# Antibody Fv variants against an AsnC/Lrp ligand binding domain protein

The target was the transcription regulator AsnC/Lrp ligand binding domain-containing protein.

Target sequence: MPVLAFIFIECTVGKAKDVAKKIAKISGVRISHAVTGAYDTIALIEAPDVNALGTTVVSKIQAVPGVLRTSTNVVVE

Starting Fv, numbered sequentially along each chain: VH: QVQLQESGPGLVKPSQTLSLTCSFSGFSLSTYDMDVGWIRQPSGKGLEWLAHIDQDDDKYYNPSLKSRLTISKDTSKNQVSLKITSVTAADTAVYFCAHLKKLHFKFDYWGQGTLVTVSS VL: DIQMTQSTSSLSASVGDRVTITCRASQSISNDLNWYQQKPGKAVKLLIYYAKKLQSGVPSRFSGSGSGTDYTLTISSLQQEDFATYFCQQGYIGPLTFGQGTKLEIK

Computed backbone of the complex, before any changes:
Amino acid sequence: MPVLAFIFIECTVGKAKDVAKKIAKISGVRISHAVTGAYDTIALIEAPDVNALGTTVVSKIQAVPGVLRTSTNVVVE
Amino acid sequence: QVQLQESGPGLVKPSQTLSLTCSFSGFSLSTYDMDVGWIRQPSGKGLEWLAHIDQDDDKYYNPSLKSRLTISKDTSKNQVSLKITSVTAADTAVYFCAHLKKLHFKFDYWGQGTLVTVSS
Amino acid sequence: DIQMTQSTSSLSASVGDRVTITCRASQSISNDLNWYQQKPGKAVKLLIYYAKKLQSGVPSRFSGSGSGTDYTLTISSLQQEDFATYFCQQGYIGPLTFGQGTKLEIK
């Protein structure tokens, strides 16, 4: 059963839009935008299961140049 | 039921702009994960992804053609359009539009295709 | 960019045969591989997604296998209506790319 998560992303200075654009090329990324506030980029992602969320989708996001930290927030409702 | 239909000019002269329209039913571009993409196939050759557009009006282009492509949508008309500038004989192909899901990037429903010939 | 290779451009088989079509990615794509069927004059049809999952309405004689870079589409008992060209496509990361196609000819 597919799972949804919000990924809150902290980026290096000036990279938020580039990071959002690169993340959007990854399978399952429904939304990816540079934002104002405590984080620099927020993504909504869909993964085929919880294991794939961590080992495939989140790992691909973390590998994008300019990503400093990610916070994975699995949708429960 | 999801259905897509391409329309195009049939014949375009070299150096002109090729304009294509995808009209669809059974889904709305205002719904998340209801993307539309364009794929082409030259005669006797393989499939080449060109572009797609999502609900947020974010646009994704094949980098080999990016400077020549413009994708746009009209949500109220259930239409997606593609323009290709400065066409040559290499742009002669059958052009398809298709519904695209972002999970697995699968094209689950396709139109029948429309042939565009670039000729003097 | 990820290149997709179908090393066999055409193959012939008889009704009732078991047929395999192969596809190779230039790097690992973590099972994000889709298979399509194209018949002349008809819309392209999605058969298999995520390497092994059967699309709704597709006959169970179609199956997918593989992992990493190497993937296979199998038709367990070939039918007359299976005469078509088959394409693989990686759905792992943009830009989206297709294999060159394998034409299946039925004798």

All structures and binding changes described here were predicted computationally, not measured.

1. The first swap, light Ser30Arg, replaced a CDR-L1 serine that only grazed target Thr56. It was predicted to diminish binding sharply, leaving the starting Fv as the incumbent. The variant could not be placed reliably on the target, perhaps because it brought a positive charge near target Lys60.

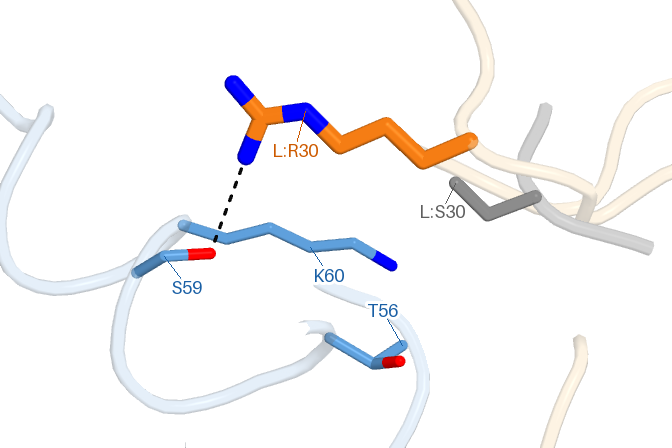
Light Ser30Arg near target Thr56, Ser59 and Lys60, with the old side chain gray, the new one orange and target residues blue. Each close-up shows one of several predicted models, with close polar atoms joined by dashes; some don't hold up in repeat predictions, and the text doesn't count them.

2. Light Tyr92Asp changed a CDR-L3 tyrosine that lay against target Lys60 and shared a backbone hydrogen bond with target Ser27. This design was a far better predicted binder and became the incumbent. Asp92 kept the backbone bond and formed a salt bridge with Lys60, the likely source of the gain. Nearby, light Asp32 replaced light Gly91 as a hydrogen-bond partner of Ser27.

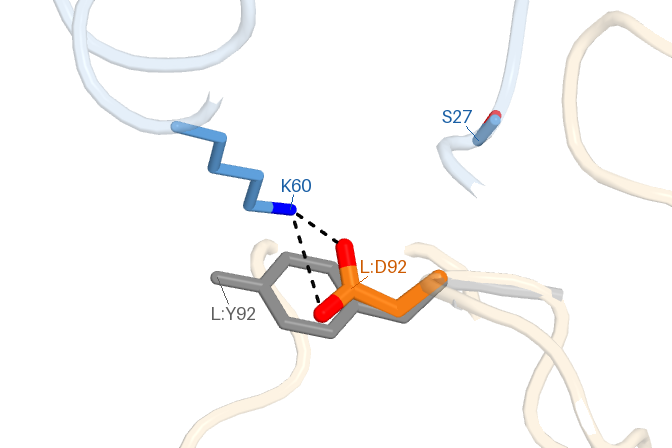
Light Tyr92Asp with target Ser27 and Lys60.

3. In CDR-H3, heavy His104Tyr exchanged a histidine that rested on target Pro48 and hydrogen-bonded through its backbone to target Ser27. The swap was computed to be strongly unfavorable. Tyrosine preserved both contacts, although heavy Tyr60 lost its packing against target Ala24. The larger ring may have shifted the heavy chain, but the local contacts did not explain so large a penalty.

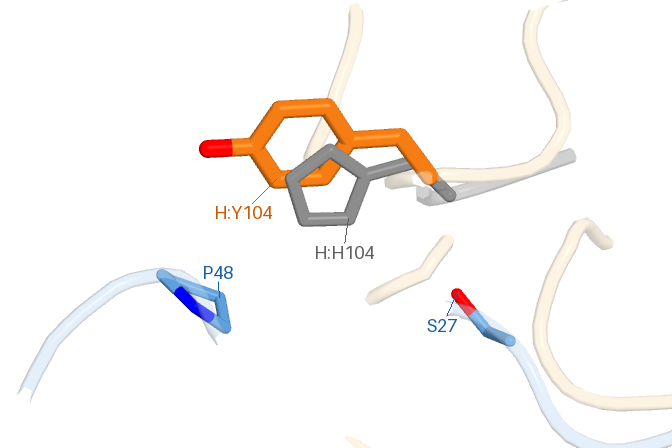
Heavy His104Tyr beside target Ser27 and Pro48.

4. Light Asp92Glu lengthened the acidic side chain paired with target Lys60. It was expected to reduce affinity relative to the incumbent. Glutamate retained the salt bridge and the backbone bond to target Ser27, and added packing against the lysine, so the contacts offered no clear cause. Possibly the more flexible side chain cost more to hold in place.

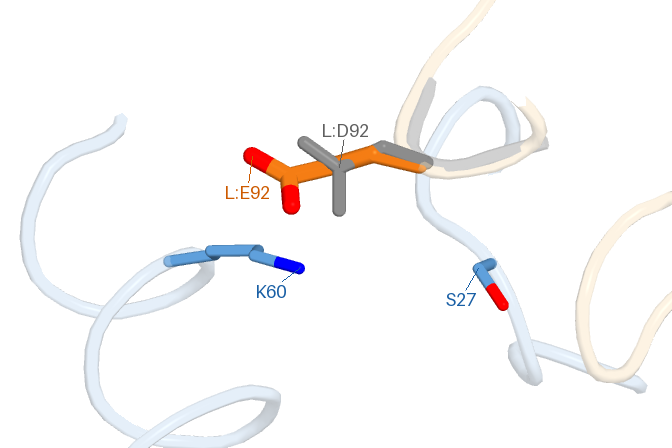
Light Asp92Glu with target Ser27 and Lys60.

5. Heavy Lys102Leu altered a CDR-H3 residue whose main chain bonded to that of target Gly28. The design was expected to be a much weaker binder. No dependable complex emerged; since leucine can make the same backbone bond, the lysine's charge or reach may have mattered.

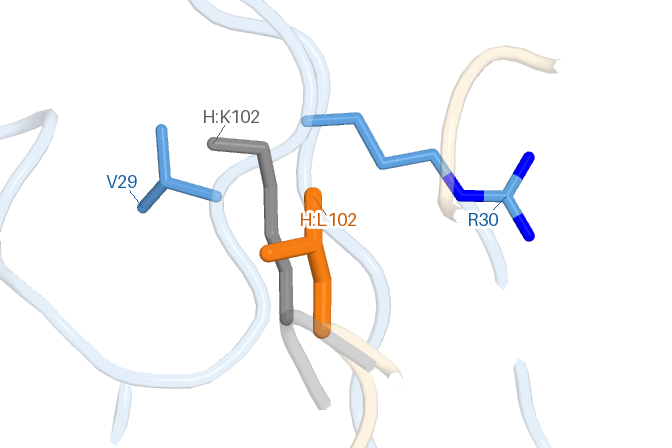
Heavy Lys102Leu, superimposed on the earlier design's pose, near target Val29 and Arg30.

6. Light Gly91Asn added a side chain to a CDR-L3 position in marginal contact with target Ser27. This was predicted to diminish binding severely. The binding geometry was left uncertain, but the loop may have needed glycine's small size or backbone freedom.

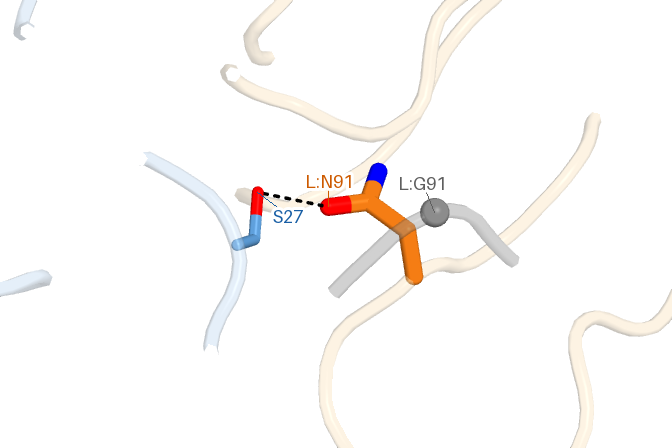
Light Gly91Asn next to target Ser27.

7. Light Ser30Thr/Ile93Pro changed both a serine that by now hydrogen-bonded to target Lys60 and an isoleucine nestled against target Lys25 and Ile26. A far poorer predicted binder resulted, with no trustworthy placement on the target. Proline could have distorted CDR-L3 between residues that made backbone bonds to the target, though neither swap was tested alone.

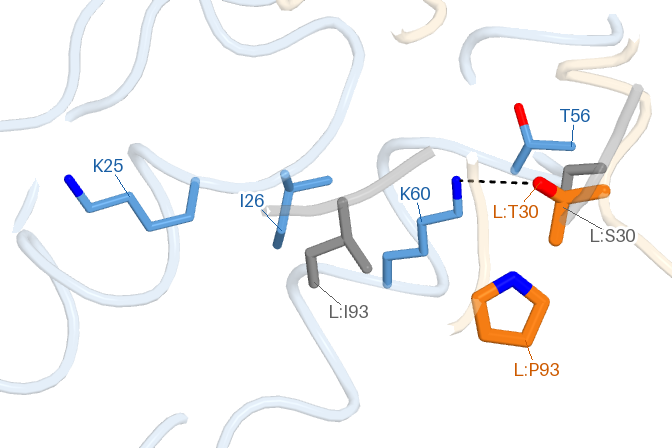
Light Ser30Thr/Ile93Pro with target Lys25, Ile26, Thr56 and Lys60.

8. Heavy Lys102Asn put a short, neutral amide at the position backbone-bonded to target Gly28. The swap was expected to reduce affinity greatly, and the modelled complex was too uncertain to interpret. With leucine also disfavored, the inference was that neither hydrophobicity nor polarity alone could stand in for lysine.

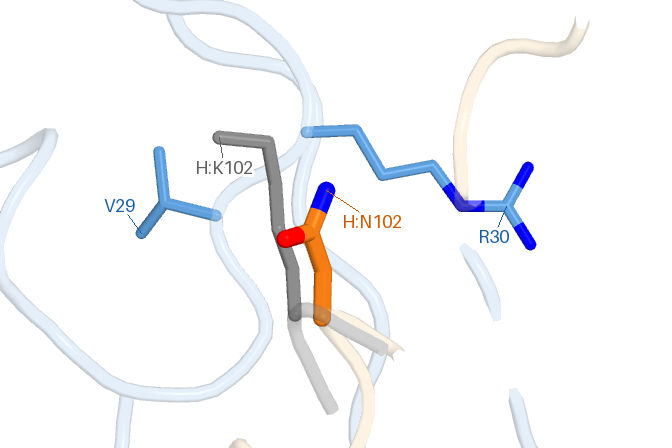
Heavy Lys102Asn, overlaid on the earlier design's pose, near target Val29 and Arg30.

9. Heavy Asp33Arg reversed the charge of a CDR-H1 aspartate lying close to another acid, target Glu46. The reversal was computed to be unfavorable. Arginine formed no salt bridge with Glu46 and merely brushed target Arg30, while heavy Tyr32 lost contact with target Ile31. It may simply have traded one like-charged neighbor for another while adding bulk.

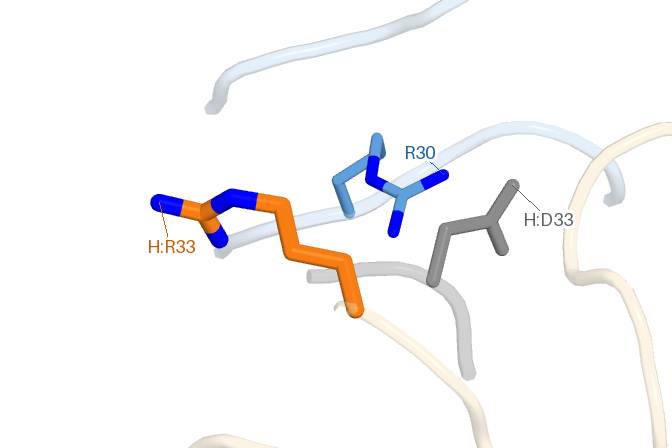
Heavy Asp33Arg near target Arg30, with the old binder superimposed on the new pose.

10. Light Gly91Ala added just a methyl group to the glycine that skimmed target Ser27. This design was a much poorer predicted binder than the incumbent and had no well-defined binding mode. Together with the asparagine result, that suggested a tight space or a backbone conformation suited to glycine.

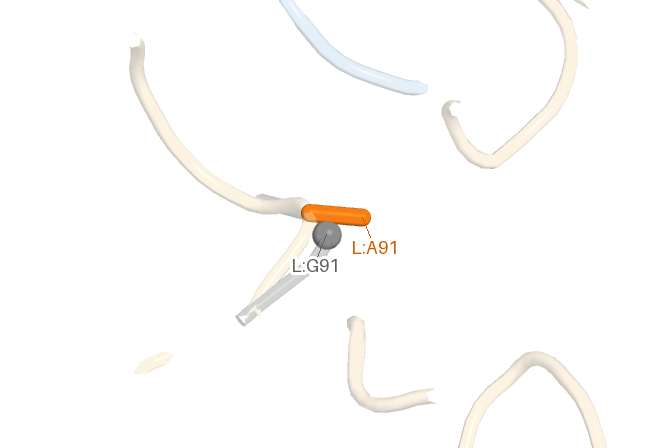
Light Gly91Ala, with no target residue near enough to be drawn.

11. Light Asp92Arg replaced the acid salt-bridged to target Lys60 with a base. The swap was predicted to diminish binding substantially. Arginine kept the backbone bond to target Ser27, packed against target Thr56 and bonded to its backbone, but sat close to Lys60. Heavy Gln55 and Lys102 gained hydrogen bonds to the backbone of target Arg30, and Ser27 switched from light Asp32 back to light Gly91. Turning attraction to Lys60 into repulsion apparently outweighed the additions.

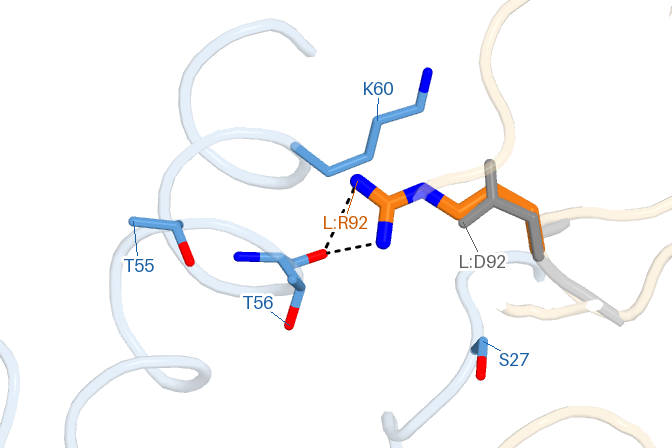
Light Asp92Arg among target Ser27, Thr55, Thr56 and Lys60.

12. Heavy His104Tyr/light Asp92Thr changed the histidine on target Pro48 and the aspartate paired with target Lys60, both also backbone partners of target Ser27. The combination was computed to be highly unfavorable and gave no credible complex. Tyr104 had carried a large penalty alone, making it the likelier culprit.

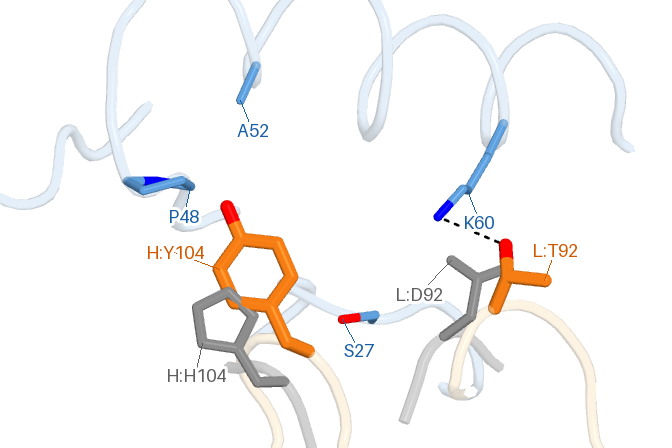
Heavy His104Tyr/light Asp92Thr with target Ser27, Pro48, Ala52 and Lys60.

13. Light Ser30Tyr/Asp92Thr replaced the serine hydrogen-bonded to target Lys60 and the aspartate salt-bridged to it. The pair was expected to enhance affinity, and this design became the incumbent. Tyr30 lay across target Thr55, Ser59 and Lys60, while Thr92 hydrogen-bonded to Lys60 and kept the backbone bond to target Ser27. Light Asp32 gave up Ser27 and took over the salt bridge. The gain plausibly came from covering more of the helix while keeping the lysine paired, though neither swap could be credited alone.

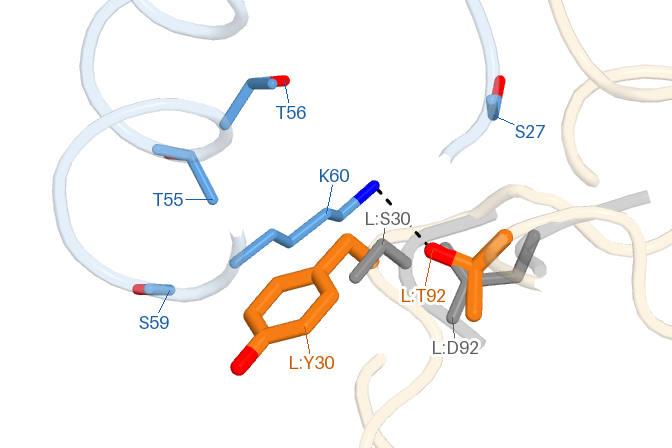
Light Ser30Tyr/Asp92Thr with target Ser27, Thr55, Thr56, Ser59 and Lys60.

14. Heavy Lys102Arg/Leu103Pro altered the lysine backbone-bonded to target Gly28 and the adjacent leucine, which leaned on target Glu46. The result was expected to be a far weaker binder, and its contacts could not be assigned with confidence. Proline may have bent CDR-H3 out of shape, but the other replacements of Lys102 had also been costly, so either swap could have been responsible.

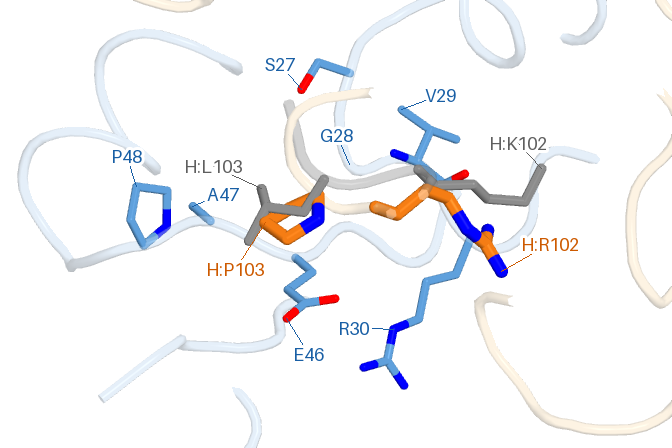
Heavy Lys102Arg/Leu103Pro, placed on the earlier design's pose, near target Ser27 to Arg30 and Glu46 to Pro48.

15. Light Gly94Ile gave a branched side chain to a CDR-L3 glycine whose backbone bonded to that of target Lys25. The swap was predicted to boost binding and was carried into the incumbent. Isoleucine preserved the bond and also packed against Lys25, probably making use of the lysine's aliphatic stem as a hydrophobic surface.

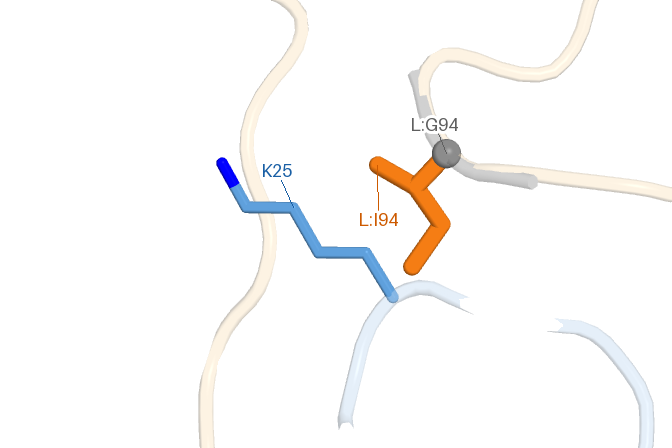
Light Gly94Ile beside target Lys25.

16. Heavy Tyr32Phe/light Thr92Phe changed a tyrosine resting against target Arg30 and the threonine hydrogen-bonded to target Lys60. This was a poorer predicted binder, so the incumbent stood. Phe32 still touched Arg30, and Phe92 kept the backbone bond to target Ser27 but offered Lys60 only packing. Losing that polar contact seemed the likelier cause, in keeping with the earlier preference for aspartate over tyrosine, although the swaps were not separated.

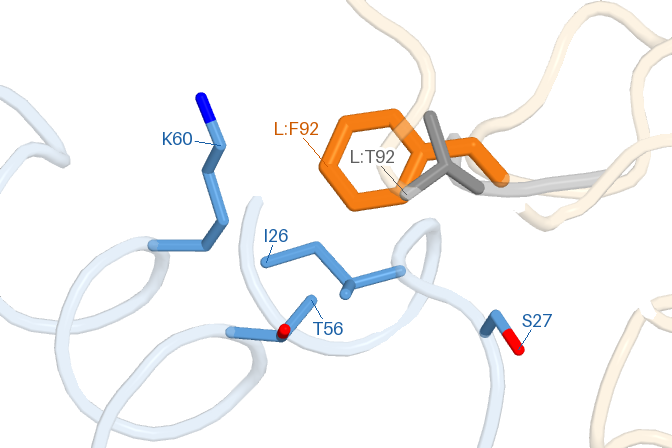
Light Thr92Phe with target Ile26, Ser27, Thr56 and Lys60.

The best overall was design 15, which differed from the start by light Ser30Tyr/Tyr92Thr/Gly94Ile. It was a far better predicted binder than the starting Fv, with a confidently modelled interface.

Final sequence: VH: QVQLQESGPGLVKPSQTLSLTCSFSGFSLSTYDMDVGWIRQPSGKGLEWLAHIDQDDDKYYNPSLKSRLTISKDTSKNQVSLKITSVTAADTAVYFCAHLKKLHFKFDYWGQGTLVTVSS VL: DIQMTQSTSSLSASVGDRVTITCRASQSIYNDLNWYQQKPGKAVKLLIYYAKKLQSGVPSRFSGSGSGTDYTLTISSLQQEDFATYFCQQGTIIPLTFGQGTKLEIK

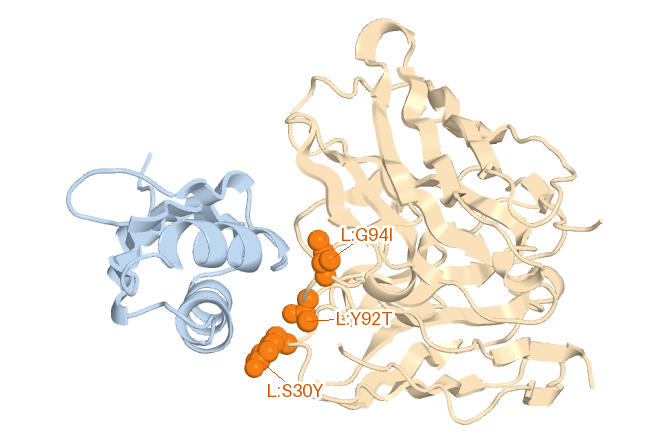
The whole final complex, with the target pale blue, the binder pale orange and side chains that differ from the start as orange spheres.

The predictions favored a binder that held the target's Lys25 to Gly28 stretch through backbone hydrogen bonds from light positions 92 and 94 and heavy Lys102 and His104. Hydrophobic side chains covered the same stretch: heavy Phe105, light Ile93 and, in preference to glycine, light Ile94. Around this core, heavy Tyr32, Tyr60 and Leu103 met target Arg30, Ala24 and Glu46, respectively, and light Tyr50 met target Pro48, although none of these was varied alone.

Target Lys60 was best served by a nearby acid and a small polar residue at light 92. The favored arrangement used light Asp32 for the salt bridge, Thr92 for a hydrogen bond and Tyr30 for aromatic packing on the helix. The predictions argued against arginine at light 30, light 92 or heavy 33, against enlarging light Gly91, and against replacing heavy Lys102 or putting tyrosine at heavy 104. Aromatic residues at light 92 and prolines at light 93 or heavy 103 also looked unfavorable, though the prolines were seen only in paired swaps.